The surface that this minibinder covers on its target, a DUF4376 domain-containing protein from Pseudomonas, is built mostly from helices. It offers aromatic and aliphatic side chains interspersed with polar ones, along with a patch rich in arginine and lysine.

Target sequence: MSGFAVNGLNFRAVNGPDDVLPGEQYSESPPLIVGAVTGRMVDAERDRRIDSDFLFNGIVFQCRPADRENITGAAQLAFMAISAGAKTGNLRWLDEGKDFTWIAADNSQVPMDAHDVVRFAREVASRKQSLIYLGRRLKDMDVIPDDYASEKWWLISEEVN

Starting binder sequence: NSFSELIFLALFASALINFLLNSDDDDDDSDDEFSEKFKDFLEFTEEFSEFAREMFFLEEEQQ

The two are predicted to dock like this:
Amino acid sequence: MSGFAVNGLNFRAVNGPDDVLPGEQYSESPPLIVGAVTGRMVDAERDRRIDSDFLFNGIVFQCRPADRENITGAAQLAFMAISAGAKTGNLRWLDEGKDFTWIAADNSQVPMDAHDVVRFAREVASRKQSLIYLGRRLKDMDVIPDDYASEKWWLISEEVN
Amino acid sequence: NSFSELIFLALFASALINFLLNSDDDDDDSDDEFSEKFKDFLEFTEEFSEFAREMFFLEEEQQ
Repeated sequence: MSGFAVNGLNFRAVNGPDDVLPGEQYSESPPLIVGAVTGRMVDAERDRRIDSDFLFNGIVFQCRPADRENITGAAQLAFMAISAGAKTGNLRWLDEGKDFTWIAADNSQVPMDAHDVVRFAREVASRKQSLIYLGRRLKDMDVIPDDYASEKWWLISEEVN
Repeated sequence: NSFSELIFLALFASALINFLLNSDDDDDDSDDEFSEKFKDFLEFTEEFSEFAREMFFLEEEQQ
């Protein structure tokens, strides 16, 4: 006859109720631990937020993994264009035939010069850094709060600009 | 010359932004690496901007 000796968040397998020590309670079923938040759960919430839309210059943009691949490529091309003398206000820094635009979350086309693209990529990196740090702060707590996904734990304090 | 250094900084910044935007952060040791690389990125892009401004300063925005 087997069961569990339970003390708060701790439990151990026992042969029966007589094996329970002072401060423990006997359970015939394994405890269904609801509300014990793990570091892995915090990482999942962090990654969800990293992939979420973000605000840049008052406009909402997407930040899915594929968007970050495109932002990376655009930033790399922008570094080269600036190295070749591309100026602030020059929207034709990538292609002389048309203005460069980024498609926002609402499908509007947002003009960006090469310097805008560098700042855009920097904002994405800064936001990711902030979210990693905030997740680390939660994981370093002795007991991770049950409300770890609440916005109060994930406030990014300021824009980098 | 300053142009060679500008290209070097651009390439290094390019490698750093690729790491920052596309790496997975699977453990706490990766957090420290990310933070260190992010600091490097900020420093290199600041230096890049300074060199680009110096190289093309006659073409700065008109006021």

All structures and changes in binding described here are computed predictions, not laboratory measurements.

The binder lays two helices and their connecting loop on this surface. Helix 1 runs from target S83 past F79 and Q76 to T72 and R68. The acidic loop and the start of helix 2 meet target R46, I132, R136 and K139, and helix 2 then returns past target Q129 and R122 to F79 and S83. Each trial makes a substitution in the running best, which at first is the starting design.

## Trial 1: S14L

If the S14L variant were built, would it bind the target better than the running best?

Prediction: Probably not; it would fall far short.

Binder S14, in helix 1, rests against target Q76 and shares a backbone hydrogen bond with it. With leucine, the binder has no reliable placement on the target. The larger side chain may not fit where the helices come this close.

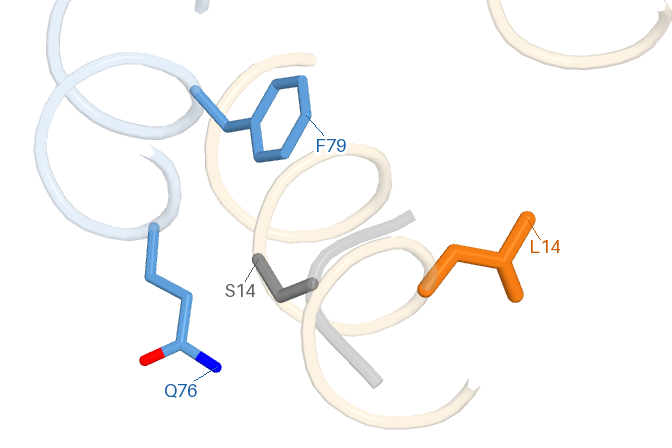
S14L laid onto the earlier design's pose, with the old side chain gray, the new one orange, and target Q76 and F79 blue. Throughout, dashed lines are the polar contacts of just the one model drawn; only those that persist from model to model count as bonds in the text.

## Trial 2: A10G

Is binding to the target worse or better with A10G?

Prediction: Much worse.

Binder A10, a turn earlier in helix 1, sits against target F79. The glycine variant's position is too uncertain for its contacts to be read. Glycine removes the methyl group that meets F79 and makes a helix more flexible, and either effect could be costly.

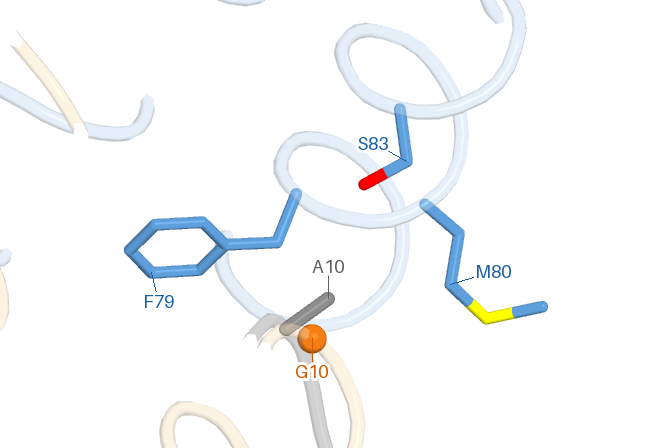
A10G beside target F79, M80 and S83.

## Trial 3: A10L

Should we expect A10L to leave binding intact, or change it?

Prediction: Change it, greatly for the worse.

Leucine touches target F79 as alanine does, but the contacts around it shift. Binder T45 leaves F79 and hydrogen bonds to target R122, binder L42 loses R122, and binder F44 and L21 pick up target F79 and T72, respectively. The extra bulk seems to alter how both helices sit.

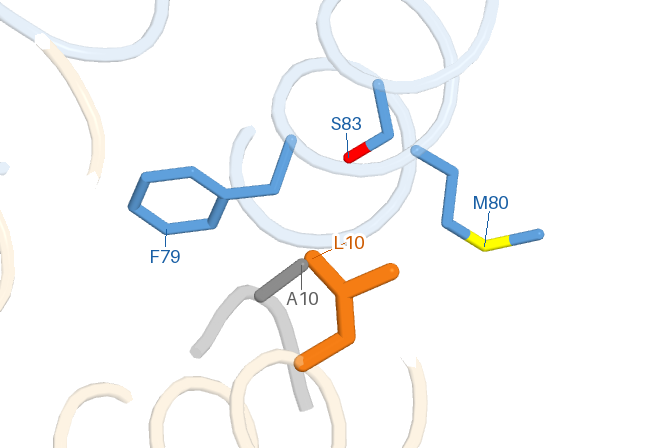
A10L with target F79, M80 and S83.

## Trial 4: L6S

Would a binder made with L6S outdo the running best?

Prediction: Probably not; it would trail by a wide margin.

Binder L6, early in helix 1, lies against target S83. With a small polar serine in its place, no dependable bound arrangement emerges, which suggests that leucine helps seat this end of the helix.

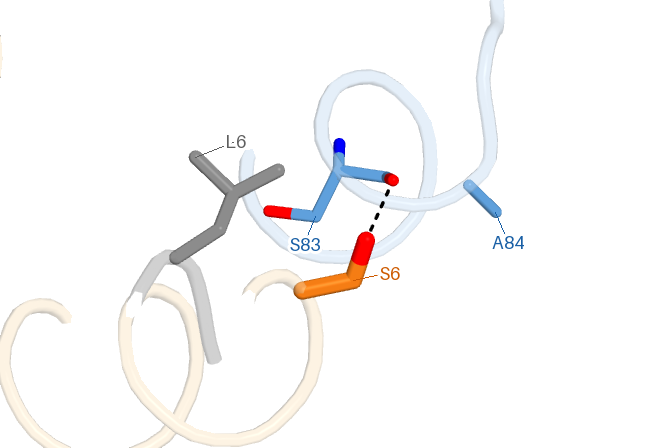
L6S near target S83 and A84.

## Trial 5: L21R

Does L21R weaken binding or strengthen it?

Prediction: It weakens it severely.

Near the end of helix 1, binder L21 nestles among target I71, V124 and A125 and has a backbone hydrogen bond with R68. The arginine variant cannot be placed with confidence. A long, positive side chain is probably a poor match for a nonpolar hollow bordered by target R68 and K128.

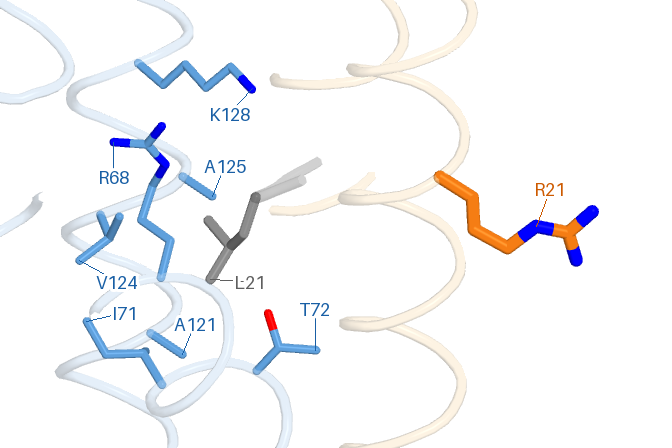
L21R laid onto the earlier design's pose, among target R68, I71, T72, A121, V124, A125 and K128.

## Trial 6: D25V

Is D25V likely to leave binding as it is, or change it?

Prediction: Change it, for the better.

In the binder's loop, D25 forms a salt bridge and a backbone hydrogen bond with target R46 and leans on I132. Valine gives up the salt bridge, keeps the hydrogen bond and packs against both residues. Far away, binder F56 gains a backbone hydrogen bond to target K87, which binder L58 now touches too.

An exposed salt bridge competes with water, so nonpolar contact with isoleucine and the arginine's carbon chain may be worth more here. D25V is carried forward in the running best.

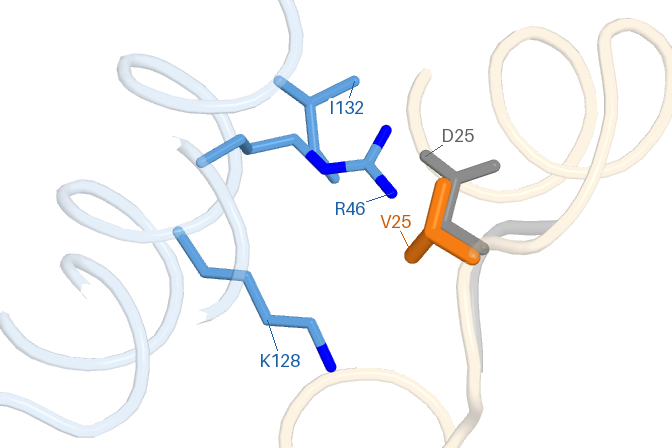
D25V with target R46, K128 and I132.

## Trial 7: A10G

With V25 in place, would an A10G variant beat the running best at binding?

Prediction: Probably not; it would fall far behind.

Where binder A10 presses on target F79, glycine only grazes it. The backbone hydrogen bond from binder S14 to target Q76 disappears, as do the contacts of binder F56 and L58 with target K87. The methyl group appears to steady more than its immediate surroundings.

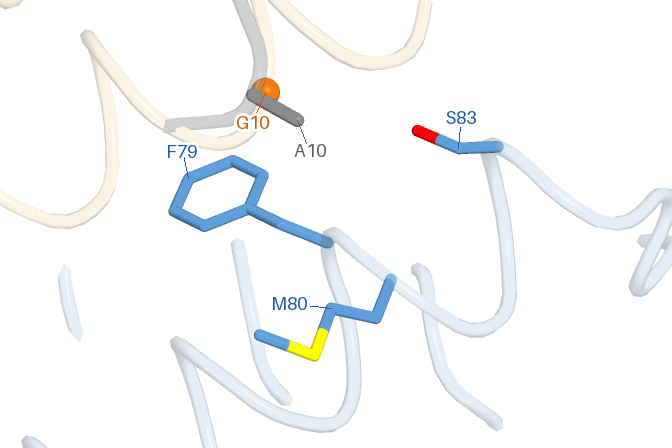
A10G facing target F79, M80 and S83.

## Trial 8: V25R

Is binding worse or better with V25R?

Prediction: Worse.

Arginine in the binder's loop loses valine's packing on target R46 and I132 and its backbone hydrogen bond, leaving only a faint contact with R46. Repulsion between the arginines is a plausible cause. V25 stays.

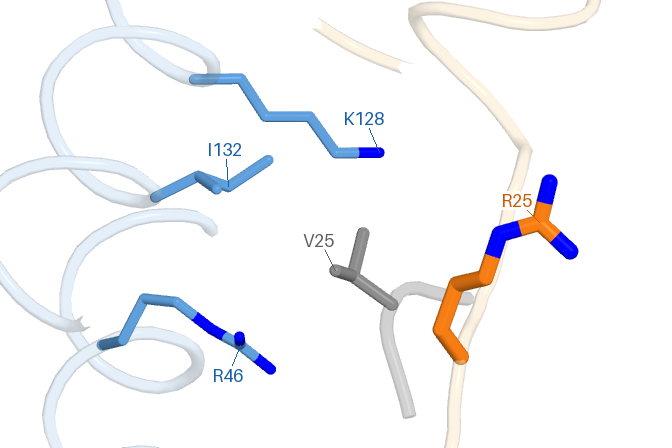
V25R near target R46, K128 and I132.

## Trial 9: L6S

Should L6S, made alongside V25, preserve binding or alter it?

Prediction: Alter it, much for the worse.

Replacing binder L6, which rests on target S83, again leaves the complex without a trustworthy arrangement. The loop substitution apparently cannot compensate for a loss at the other end of helix 1.

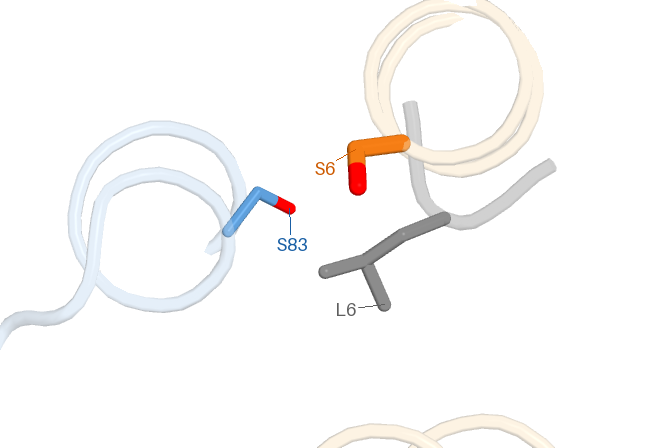
L6S beside target S83.

## Trial 10: D31E

Supposing the D31E variant were made, would it bind better than the running best?

Prediction: Most likely, yes.

In the running best, binder D31, early in helix 2, forms salt bridges with target R46 and K139 and touches I132. Glutamate retains these and adds a salt bridge and packing with target R136, though it also comes near the like-charged target D43. At the far end, binder F56 and L58 let go of target K87, binder E60 pairs with it, and F56 meets target A84.

The longer side chain probably reaches the basic patch more fully, outweighing any repulsion. D31E joins D25V in the running best.

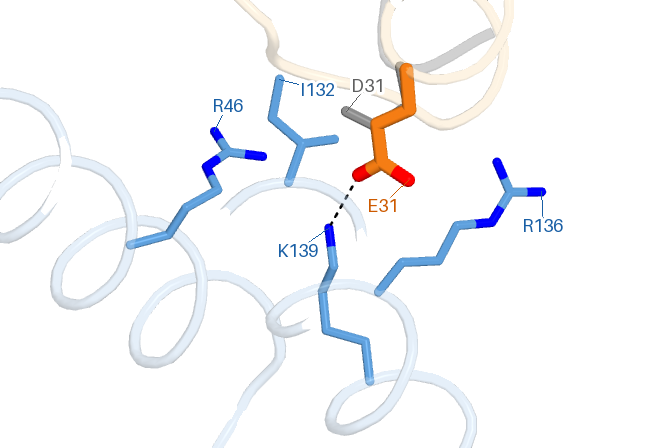
D31E among target R46, I132, R136 and K139.

## Trial 11: S14L

With V25 and E31 present, does S14L make binding worse or better?

Prediction: Far worse.

Leucine still lies against target Q76 but lacks serine's backbone hydrogen bond. Binder L21 comes off target R68 and binder T45 off target F79, while binder S35 gains a hydrogen bond to target Q129. As in trial 1, added bulk may keep helix 1 from settling closely.

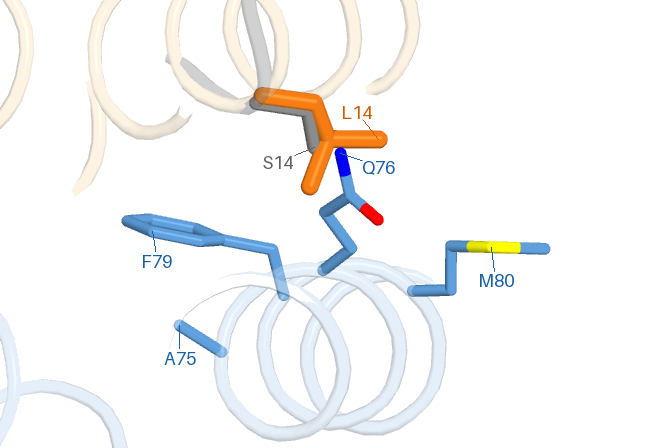
S14L with target A75, Q76, F79 and M80.

## Trial 12: L6S

Should we expect binding to hold steady or to change when L6S accompanies V25 and E31?

Prediction: To change, sharply for the worse.

Serine keeps leucine's contact with target S83 and even adds a backbone hydrogen bond. However, binder F56 loses its packing against target S83, A84 and G85. L6 may therefore matter partly by supporting the end of helix 2.

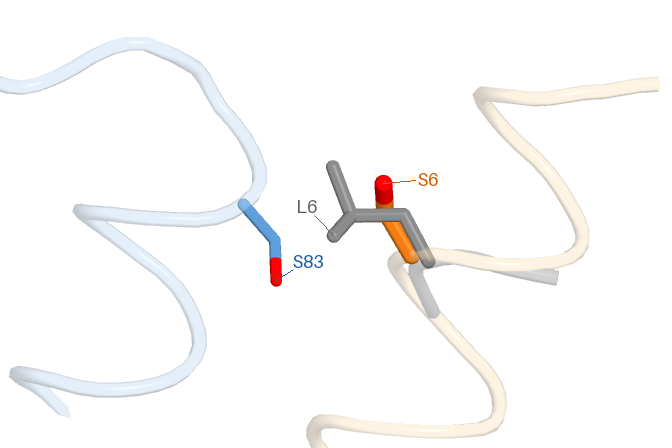
L6S next to target S83.

## Trial 13: N18S

If built, would the N18S variant surpass the running best at binding?

Prediction: Probably not; they would be about even.

Binder N18, in helix 1, rests on target T72, whereas the shorter serine merely brushes T72 and Q76. The salt bridge from binder E60 to target K87 also goes. Neither contact seems essential, but with no gain the running best keeps N18.

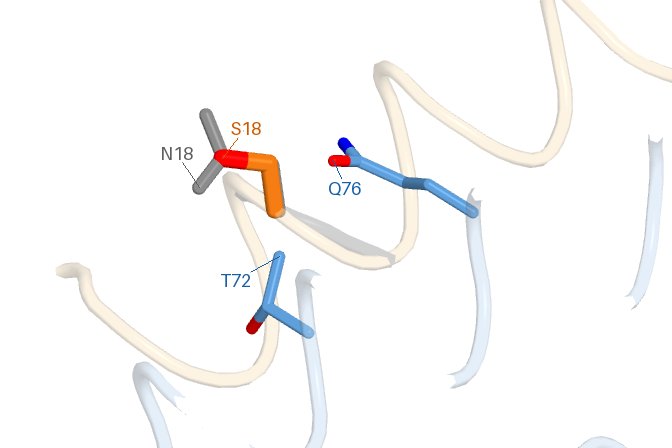
N18S near target T72 and Q76.

## Trial 14: I17L

Is binding weaker or stronger with I17L?

Prediction: Neither; it is essentially unchanged.

Both side chains reach from helix 1 to target A121. Binder S14 loses its backbone hydrogen bond to target Q76, and binder F41 its contact with target F79, at no evident cost. That hydrogen bond alone is thus unlikely to explain the S14L result. I17 is retained.

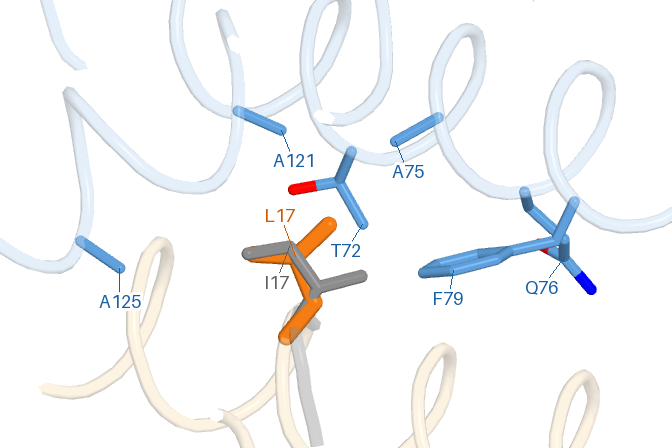
I17L among target T72, A75, Q76, F79, A121 and A125.

## Trial 15: A52G

Would A52G leave binding intact, or change it?

Prediction: Change it, for the worse.

Binder A52, in helix 2, only skims target I82, and glycine has no lasting target contact. Binder F56, a turn further on, loses target S83, A84 and G85, although binder I17 gains target A75 and F79. Glycine probably loosens the stretch of helix that presents F56.

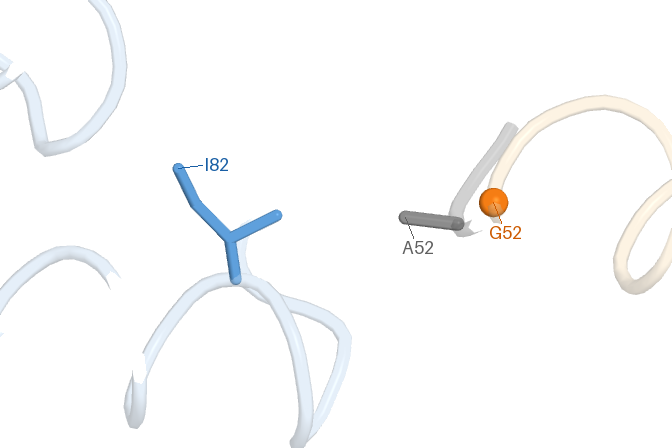
A52G beside target I82.

## Trial 16: A10I

Assuming the A10I variant were built, would it beat the running best?

Prediction: Probably not; it would bind far less well.

Isoleucine packs against target M80 and S83 instead of alanine's partner, F79. Binder L21, T45 and F56 lose target R68, F79 and S83, respectively, and T45 hydrogen bonds to target R122. Taken with glycine and leucine, this suggests a space suited to a methyl group.

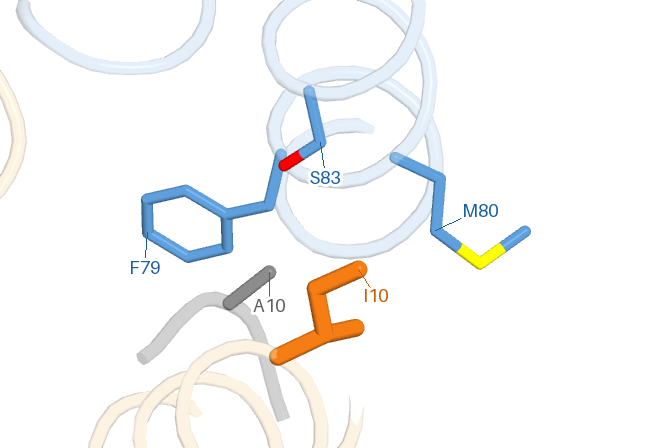
A10I with target F79, M80 and S83.

## Trial 17: T45V

Does T45V hurt binding or help it?

Prediction: Neither; it stays about the same.

Binder T45, midway along helix 2, touches target F79, and the similarly shaped valine does likewise. The pairing of binder E60 with target K87 lapses. Threonine's hydroxyl looks dispensable, but the substitution is not carried forward.

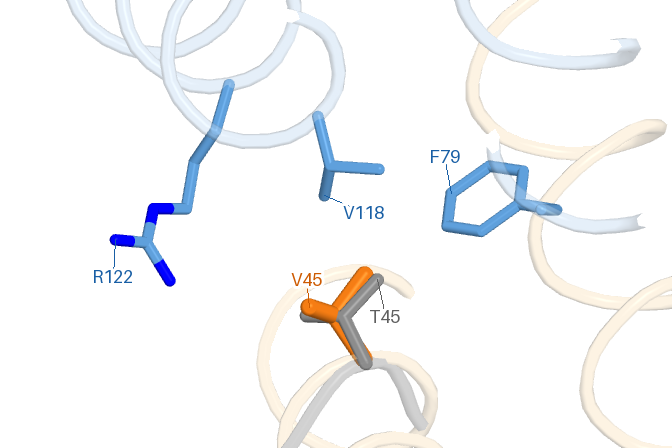
T45V near target F79, V118 and R122.

## Trial 18: D32A

Should we expect D32A to maintain binding, or shift it?

Prediction: Maintain it, more or less.

Binder D32, early in helix 2, has a salt bridge with target R136, while alanine makes no persistent contact. Neighbouring binder E31 also pairs with R136, which may make this bridge redundant. The running best is unchanged.

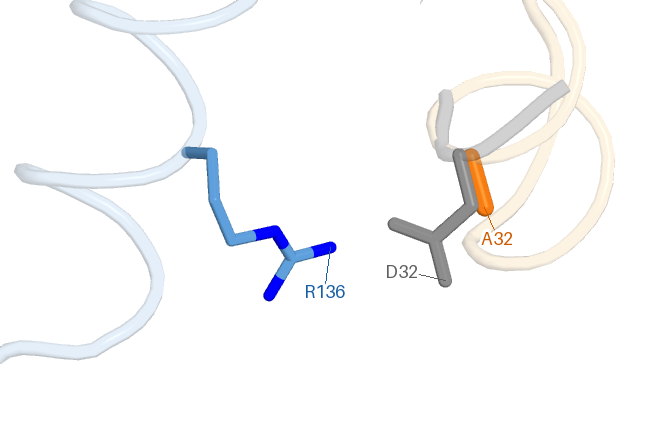
D32A beside target R136.

## Trial 19: D32E

Would a binder carrying D32E hold the target better than the running best?

Prediction: Probably not; the two would be roughly level.

Glutamate keeps the charge but does not sustain aspartate's bridge to target R136, and binder E60 parts from target K87. Like alanine, it suggests that this position contributes little. D32 stays.

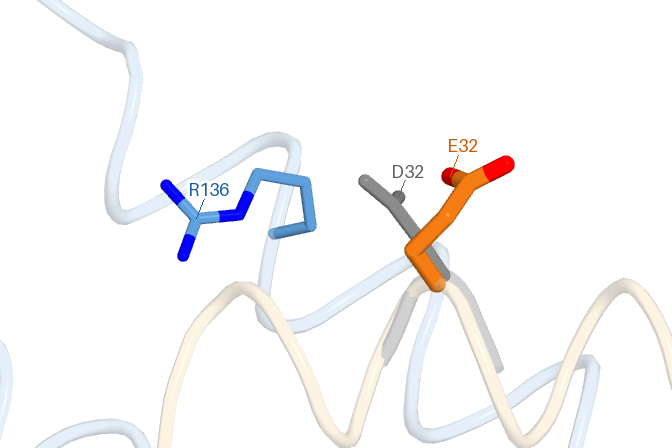
D32E beside target R136.

## The resulting design

The best design overall carries D25V and D31E, and is predicted to bind far better than the starting design, with a confidently modelled interface.

Final binder sequence: NSFSELIFLALFASALINFLLNSDVDDDDSEDEFSEKFKDFLEFTEEFSEFAREMFFLEEEQQ

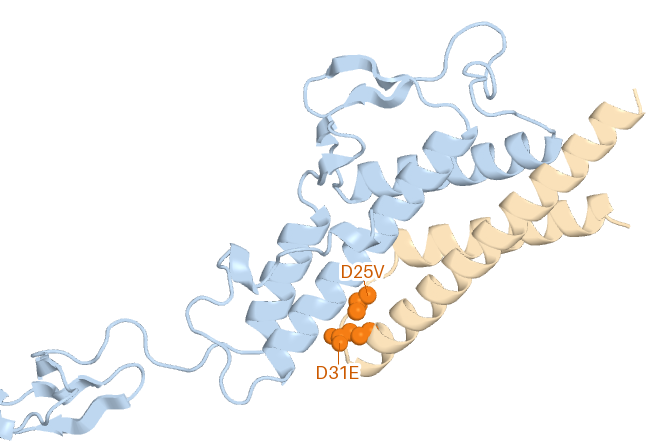
The whole final complex, with the target pale blue, the binder pale orange, and the side chains from D25V and D31E as orange spheres.

## What this target wants

The predictions favor a closely fitted helix 1, with binder L6 against target S83, an alanine at binder position 10 against target F79, a small residue such as serine at 14 against target Q76, and a nonpolar leucine at 21 among target I71, V124 and A125. At the basic patch, they favor valine at binder position 25, against target R46 and I132, and glutamate at 31, long enough to reach target R46, R136 and K139.

Binder F34, F38, F41, F48 and F56 line the modelled contact face of helix 2, though no trial tests them directly. Binder positions 17, 18, 32 and 45 tolerate the substitutions tried.

In the binder, the predictions argue against bulky side chains at 10 or 14, glycine at 10 or 52, serine at 6, and arginine at 21 or 25.